# Mutations in a minibinder against a Rhizobium RelE/ParE family toxin

The binder covered a surface formed by the target's N-terminal strand and the two helices after it, where nonpolar side chains lay among lysines and arginines. The target was a type II toxin-antitoxin system RelE/ParE family toxin from Rhizobium, possibly a single domain of the protein. The binder, an 88-residue helical miniprotein, met it with its first two helices.

Target sequence: MIALEFDKRFRKAVIALDDESRRRAQKALKLFMENPRHPSLNFEVVLSSANYFTILVDRSRRILLEAIDVKIYRVFDIGSHDYIYRKYG

Starting binder sequence: EPVVIVIIITIEDIEEDMEEDGDDGKEFLDFMLFLIDLFIDSDKDKEELRKVLKKMLKRMKKVMKENPDAKEEYEEVEEEIRKILKKV

Co-folded model of the target and the binder:
């Protein structure tokens, strides 16, 4: 099972979401911890030199992850596809 | 066990950040509730979750004692934690 660390940026962003968006973020993170290769997550690289990856929360929103170790990821940020790739890609 | 480890590590990280940045305790507690909701559907770890929730209550009492001006906000979070403990 994958362990998570939560960056301050993500912590502030996720508590500001509406209830439904927040629940979808929770579901995506839980599924990532259990099975990071699950097709619904669309786990993909944003910037390989930084070990940055994304997973889908819903049709408009992604979570930015950093691989710290084999089974440890840092949850950095959440936002639209364009926001994530512009800021971290 | 992995859930408990994640929550403990997160609590320690957030407490460190609060000391460095001076963030208010409300954001800390709101994120702790987010973490609890993330993991509460894991029936397999109910006893470990109960232990973590009791530890959170102890830390909240310390925070309220050290920050009496924010007592009302912390009491709201404490009430939510106690509701969750009744389910576990």
């Amino acid at each position: 099972m994958i362990a998570l660390e939560f960056d301050k940026r993500f912590r502030k962003a996720v508590i500001a979401l509406d209830d439904e968006s927040r629940r979808r973020a929770q579901k995506a993170l839980k599924l990532f911890m259990e099975n990071p290769r699950h097709p619904s997550l669309n786990f993909e690289v944003v910037l390989s030199s930084a070990n940055y990856f994304t997973i889908l929360v819903d049709r408009s929103r992604r979570i930015l992850l950093e691989a710290i170790d084999v089974k440890i990821y840092r949850v950095f940020d959440i936002g639209s596809h364009d926001y994530i790739y512009r800021k971290y890609g | 066990e992995p859930v408990v480890i994640v929550i403990i590590i997160t609590i320690e990280d957030i407490e460190e950040d609060m000391e460095e940045d001076g963030d208010d305790g409300k954001e800390f507690l709101d994120f702790m509730l987010f973490l609890i909701d993330l993991f509460i559907d894991s029936d397999k770890d109910k006893e470990e979750l109960r232990k973590v929730l009791k530890k959170m209550l102890k830390r909240m009492k310390k925070v309220m004692k050290e920050n009496p001006d924010a007592k009302e906000e912390y009491e709201e979070v404490e009430e939510e934690i106690r509701k969750i403990l009744k389910k576990v």

All structures and binding outcomes came from computer modelling, and none was measured. Each variant was built on and compared with the reference, the best design up to that point, which was initially the starting binder. Mutations always refer to the binder.

## 1. I14R+F39H

I14, in helix 1, rested against target R11, and F39, in helix 2, against target M33. The variant was predicted to bind worse and was dropped. The model could not place it reliably. An arginine beside target R11 may have been repelled, and histidine offered a more polar partner for methionine, but the two effects were not separated.

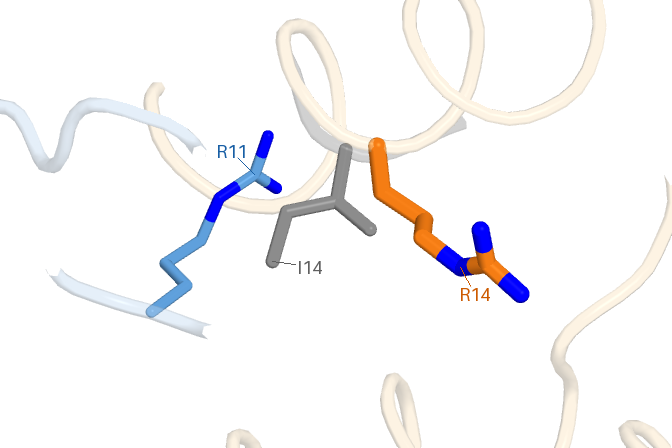
Binder mutation I14R near target R11, with the old side chain in gray, the new one in orange and target residues in blue. Each close-up shows one of several predicted models, with close polar atoms joined by dashes; the text follows the consensus of the predictions, so the two can differ.

## 2. F31E+F39D

F31, in helix 2, sat among target F6, F10, R11, V14 and I15, while F39 covered target M33. Replacing both rings with acids was predicted to impair binding, leaving the reference unchanged. No dependable complex emerged, probably because carboxylates are costly to strip of water and bury against nonpolar groups.

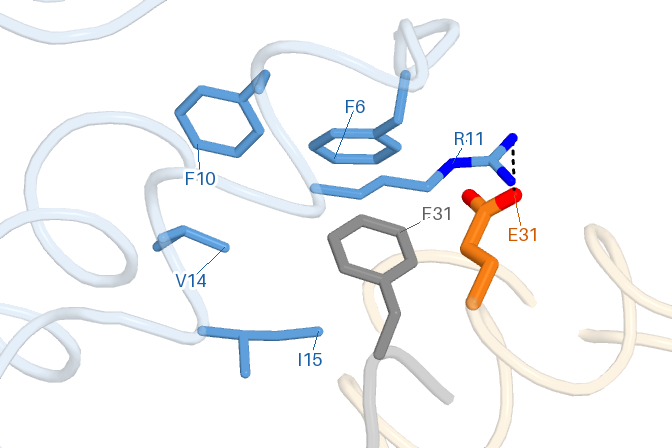
F31E with target F6, F10, R11, V14 and I15.

## 3. F31I+D37N

F31 occupied the patch around target F6, F10 and V14, and D37, further along helix 2, only grazed target Q26. Predicted binding was about the same, so the reference stayed. I31 reached just target R11 and I15, N37 remained marginal, and binder L38 gained contact with target F6. A smaller side chain seemed tolerable at position 31 here, perhaps because it was still hydrophobic.

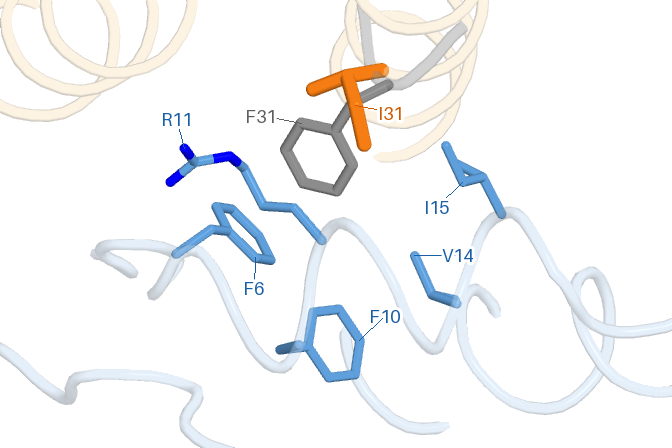
F31I beside target F6, F10, R11, V14 and I15.

## 4. F31N+L38I

These mutations replaced the F31 ring and L38, a helix 2 residue lying against target Q26 and K30. By the model, the variant was less likely to bind, and it was set aside. Its position on the target was uncertain. A small polar amide plausibly suited the nonpolar patch poorly, although the β-branched isoleucine could also have contributed.

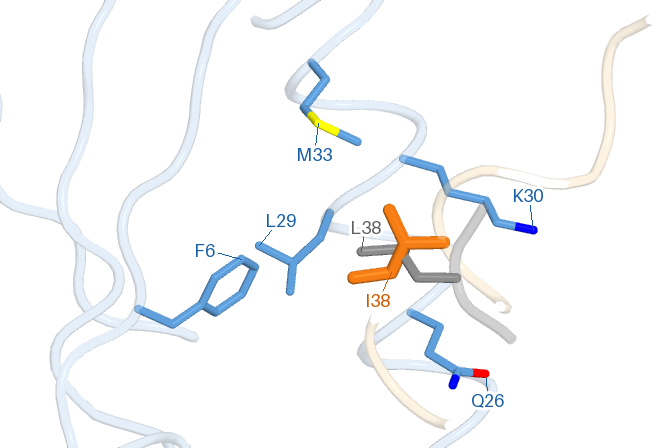
L38I with target F6, Q26, L29, K30 and M33.

## 5. I9K+K55E

Neither I9, in helix 1, nor K55, in helix 3, had a persistent contact with the target. The pair was predicted to improve binding and became the reference. K9 lay against target E5, E55 stayed off the interface, and binder L38 added contact with target M33. Placing a positive charge near the glutamate may have helped, though an indirect effect of K55E could not be excluded.

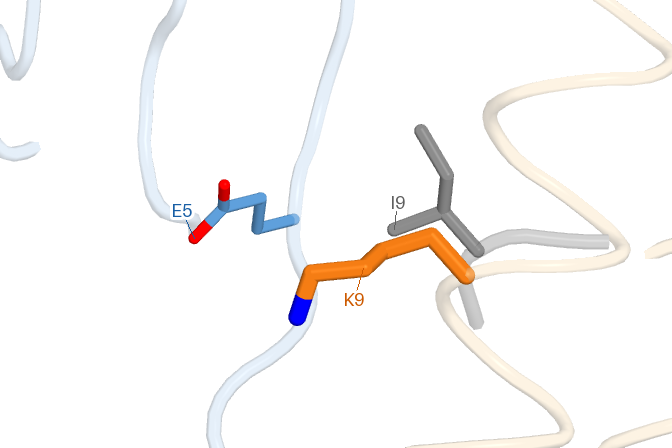
I9K next to target E5.

## 6. V6A+S42V

V6, in helix 1, contacted A3, L4 and F6 of the target strand. S42, in the loop after helix 2, had no regular partner. This variant was predicted to bind better, and both mutations were carried forward.

A6 only brushed the strand, whereas V42 met target M1, K30 and M33. Binder V3 reached target A3, T10 hydrogen-bonded to the backbone of target F6, and D37 made a backbone hydrogen bond to target K30. The salt bridge from binder D23 to target K8 was lost. Valine may have extended the hydrophobic contact, and alanine may have let helix 1 settle against the strand.

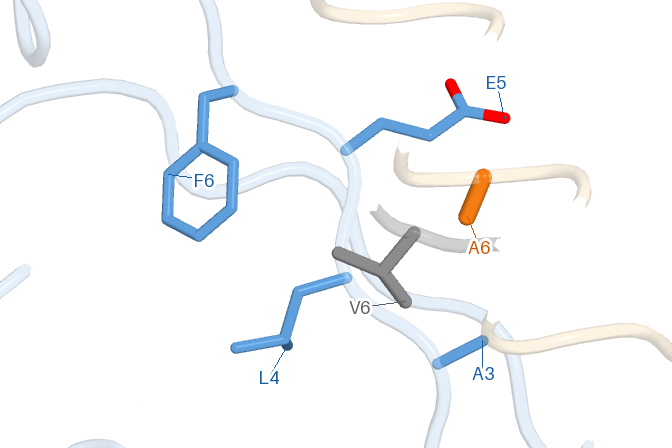
V6A with target A3, L4, E5 and F6.

## 7. D30V+F39M

In helix 2, D30 leaned on target I15 and F39 on target M33. Binding was predicted to worsen, and neither mutation was kept. V30 still touched target I15, but M39 found no lasting contact and binder L38 lost target Q26. The flexible methionine may have been a poor substitute for the ring, and valine also favors helices only weakly.

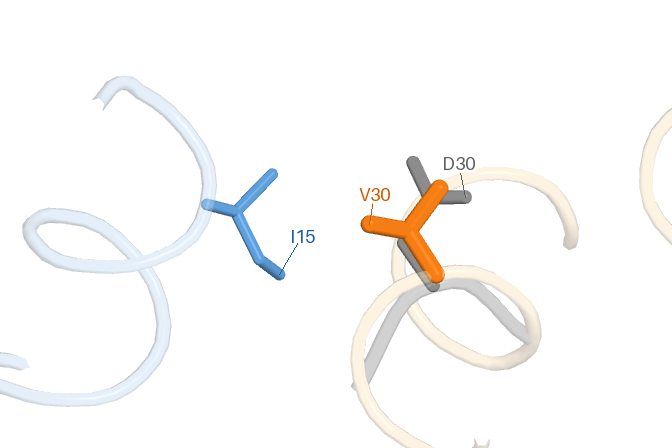
D30V against target I15.

## 8. E27Q+L38K

E27, early in helix 2, formed a salt bridge with target K12 and touched target I15. L38 was by now surrounded by target F6, Q26, L29, K30 and M33. The variant was predicted to bind far worse and was discarded. No reliable binding arrangement was found. The mutations removed a complementary charge and put a lysine in a largely nonpolar site beside target K30, either of which could have been costly.

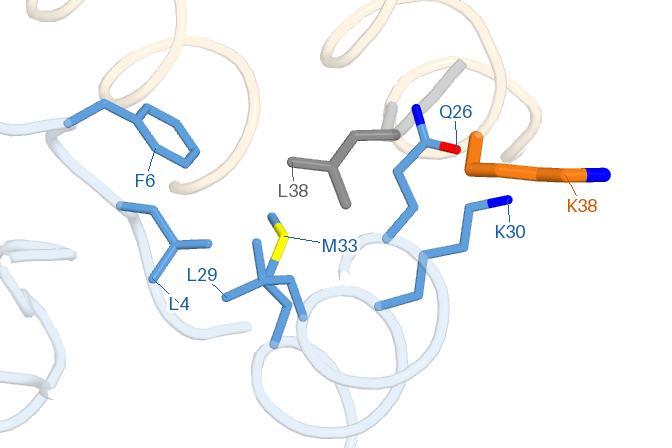
L38K, laid onto the earlier design's pose, with target L4, F6, Q26, L29, K30 and M33.

## 9. F34I

F34, midway along helix 2, lay among target F10, V14, R22, Q26 and L29, with a backbone hydrogen bond to Q26. The mutation left predicted binding essentially unchanged and was not adopted. I34 retained only target R22 and Q26, while binder E27 lost target I15 and L38 lost target M33. Binder D37, however, gained a hydrogen bond to target Q26 and a salt bridge with target K30, which may have offset the lost packing.

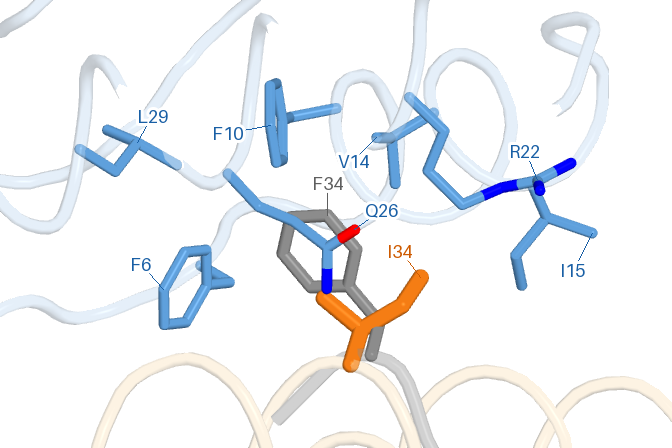
F34I with target F6, F10, V14, I15, R22, Q26 and L29.

## 10. I36T

I36, in helix 2, made no consistent contact with the target. With threonine there, the design was more likely to bind, by the model, and it became the reference.

T36 also stayed clear of the target, but the nearby loop gained hydrogen bonds involving backbone atoms: binder D43 and K44 to target E34, and D45 to target M1. Meanwhile binder L38 lost target F6, V42 lost target M33, and D41 lost a salt bridge with target K30. The effect was presumably indirect, and the contacts did not clearly explain it.

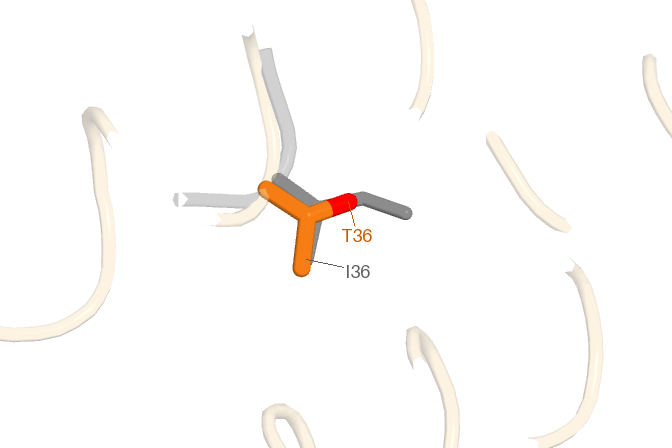
I36T, with no target residue close enough to be drawn.

## 11. D17W+F31Q

D17, in helix 1, touched target K8 and formed a salt bridge with target R11, and F31 contacted target F6, R11 and V14. Together the mutations were predicted to impair binding severely, so the reference stood. The model settled on no trustworthy complex. Exchanging an ion pair for a bulky ring while making position 31 polar probably disturbed both helices' hold on the surface around target R11.

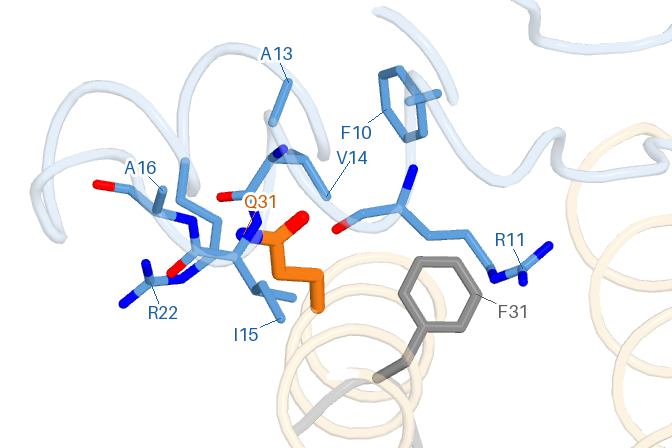
F31Q, laid onto the earlier design's pose, with target F10, R11, A13, V14, I15, A16 and R22.

## 12. L35Q

L35, in helix 2, sat against target F6. The glutamine variant was predicted to bind worse and was not retained. Q35 hardly reached the ring, binder F39 lost target M33, and the loop's hydrogen bonds to target E34 disappeared. Binder D41 regained its salt bridge with target K30, and V42 its contact with target M33. This single mutation suggested that target F6 was better served by a nonpolar neighbor.

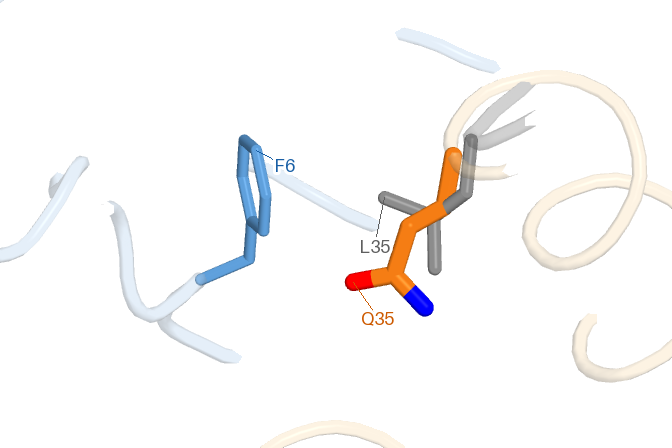
L35Q beside target F6.

## 13. K9D+D43H

K9 lay against target E5 and near the like-charged target R74. D43, in the loop, made a backbone hydrogen bond to target E34 despite their shared negative charge. The variant was less likely to bind, by the model, and the reference was kept. D9 put an acid close to target E5, and H43 merely skimmed target M1. Among other shifts, binder K44 lost its bond to target E34 and F39 lost target M33. Repulsion from target E5 and a displaced loop were both plausible causes.

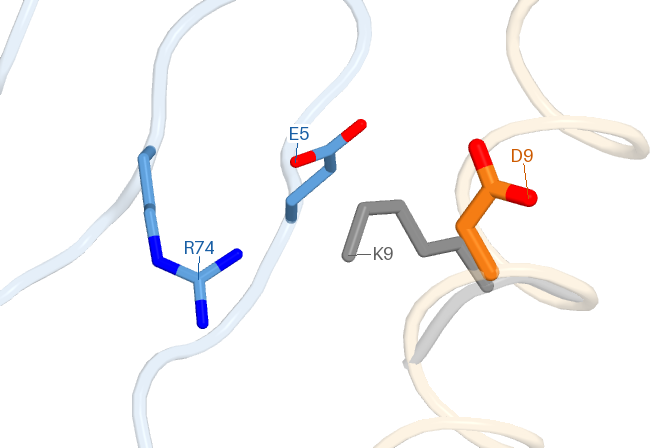
K9D with target E5 and R74.

## 14. F34W

F34 contacted target F10, V14, R22, Q26 and L29. Enlarging the ring was predicted to impair binding, and the mutation was dropped. W34 kept those partners, added target F6 and A25, and hydrogen-bonded to the backbone of target R22. Elsewhere, binder D13 gained a salt bridge with target R74, but E27 lost its bridge with target K12, V3 lost target M1, and V42 replaced L38 at target M33. The larger ring may have shifted the binder enough to cancel its local gains.

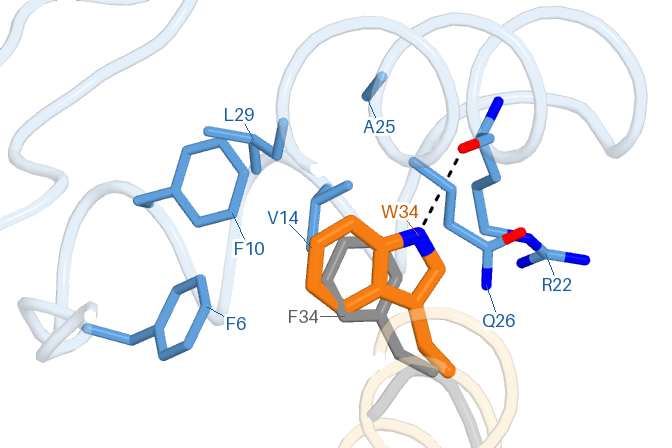
F34W among target F6, F10, V14, R22, A25, Q26 and L29.

## 15. D30H+F31I

D30 touched target I15, and its neighbor F31 touched target F6, R11 and V14. The variant was predicted to bind worse and was left behind. H30 stayed on target I15, and I31 again reached only target R11 and I15. Binder T10 lost its hydrogen bond to target F6, and V3 lost target A3. Since F31I had been tolerated in variant 3, the difference could have come from D30H, the absence of D37N or the altered reference.

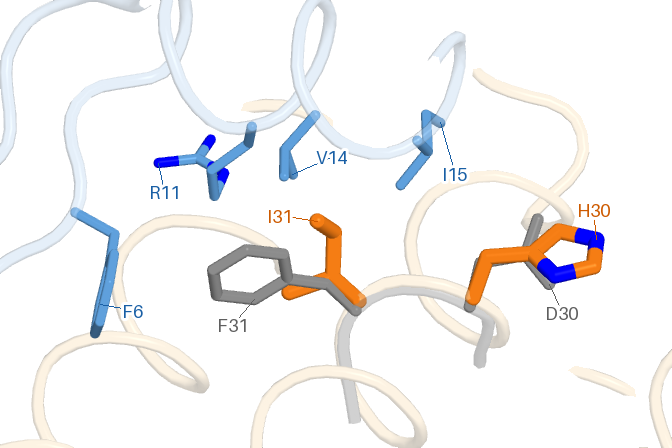
F31I and D30H with target F6, R11, V14 and I15.

## 16. F34S+L38V

F34 and L38, one helical turn apart, together covered target F10, V14, R22, Q26, L29, K30 and M33. Shortening both made the design far less likely to bind, by the model, and the reference remained. The variant could not be positioned with confidence, probably because serine and valine left much of this nonpolar region unfilled.

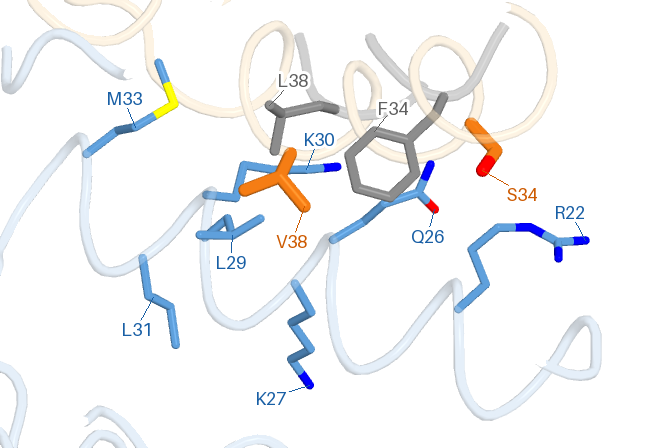
F34S and L38V, laid onto the earlier design's pose, with target R22, Q26, K27, L29, K30, L31 and M33.

## 17. D13E+D41M

D13, in helix 1, scarcely reached target R11 and R74. D41, at the end of helix 2, was similarly marginal to target K30 and E34. The variant was predicted to bind better and became the reference.

E13 formed salt bridges with both arginines. M41 lay along target Q26, K27 and K30, with a backbone hydrogen bond to K30. Binder K9 gained a salt bridge with target E5, I7 met target F6 and F31 met target F10, while D45 lost its bond to target M1. Both longer side chains appeared to close gaps, with methionine using the aliphatic stems of the lysines, but neither was tested alone.

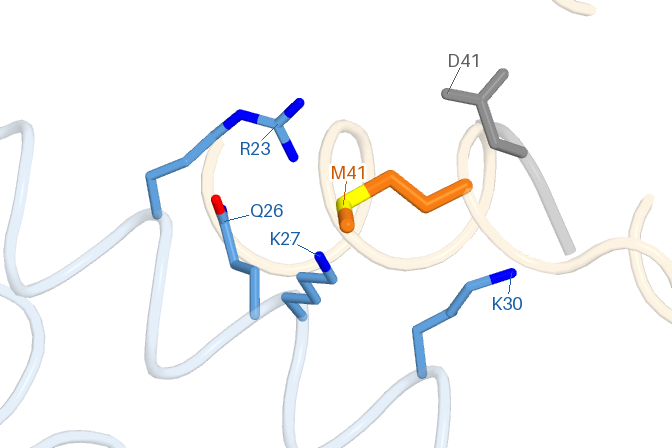
D41M with target R23, Q26, K27 and K30.

## 18. F34W+D37E

F34 held its site between target F10, V14, R22, Q26 and L29, and D37 touched target Q26 only lightly. The variant was predicted to bind about as well as the reference, which was retained. W34 made the same extended contacts as in variant 14, E37 hydrogen-bonded to target Q26, and binder F31 lost target F10. Glutamate may have compensated for the tryptophan, although the reference had also changed since that variant.

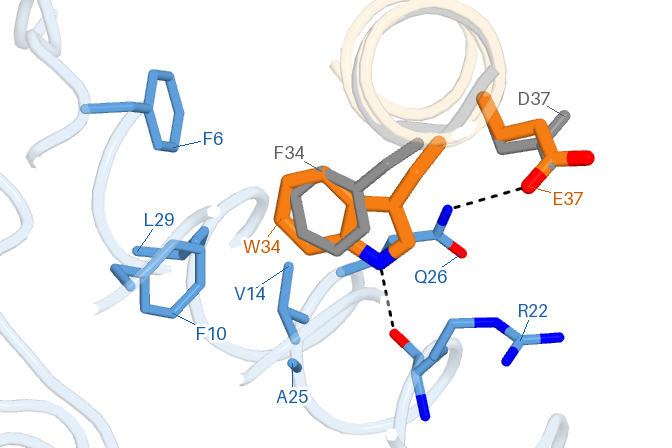
F34W and D37E with target F6, F10, V14, R22, A25, Q26 and L29.

## The final design and what the target favored

Variant 17 was the best design overall, carrying V6A+I9K+D13E+I36T+D41M+S42V+K55E. It was predicted to bind far better than the starting binder, and its interface was modelled with confidence.

Final binder sequence: EPVVIAIIKTIEEIEEDMEEDGDDGKEFLDFMLFLTDLFIMVDKDKEELRKVLKEMLKRMKKVMKENPDAKEEYEEVEEEIRKILKKV

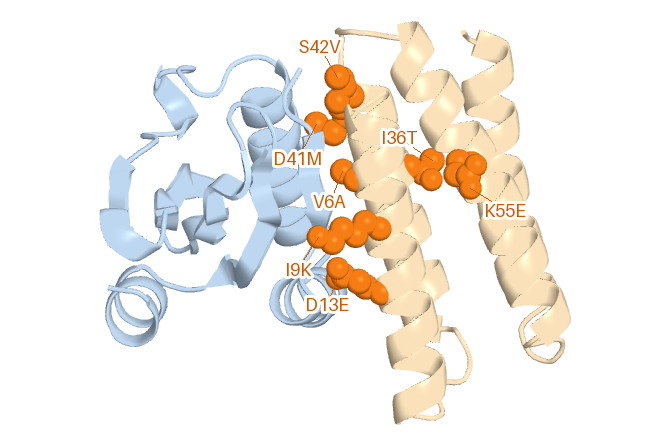
The whole final complex, with the target in pale blue, the binder in pale orange and side chains that differ from the start as orange spheres.

The predictions favored a hydrophobic face on helix 2, with binder F31, F34, L35, L38 and F39 covering target F6, F10, V14, I15, L29 and M33. Isoleucine was tolerated at position 34 and in one of two settings at 31, while tryptophan at 34 brought no predicted gain despite its added contacts. Binder M41 and V42 extended this face over target K30 and M33.

Around that core, the predictions favored complementary charges: acids at binder positions 13, 17, 21 and 27 facing target K8, R11, K12 and R74, and lysine at 9 facing target E5. A small residue at position 6 and threonine at 36 also accompanied predicted gains. They disfavored polar or charged replacements in the hydrophobic face, shrinking positions 34 and 38 together, and like charges beside target R11 or E5. Most of these preferences came from paired mutations, so individual contributions remained uncertain.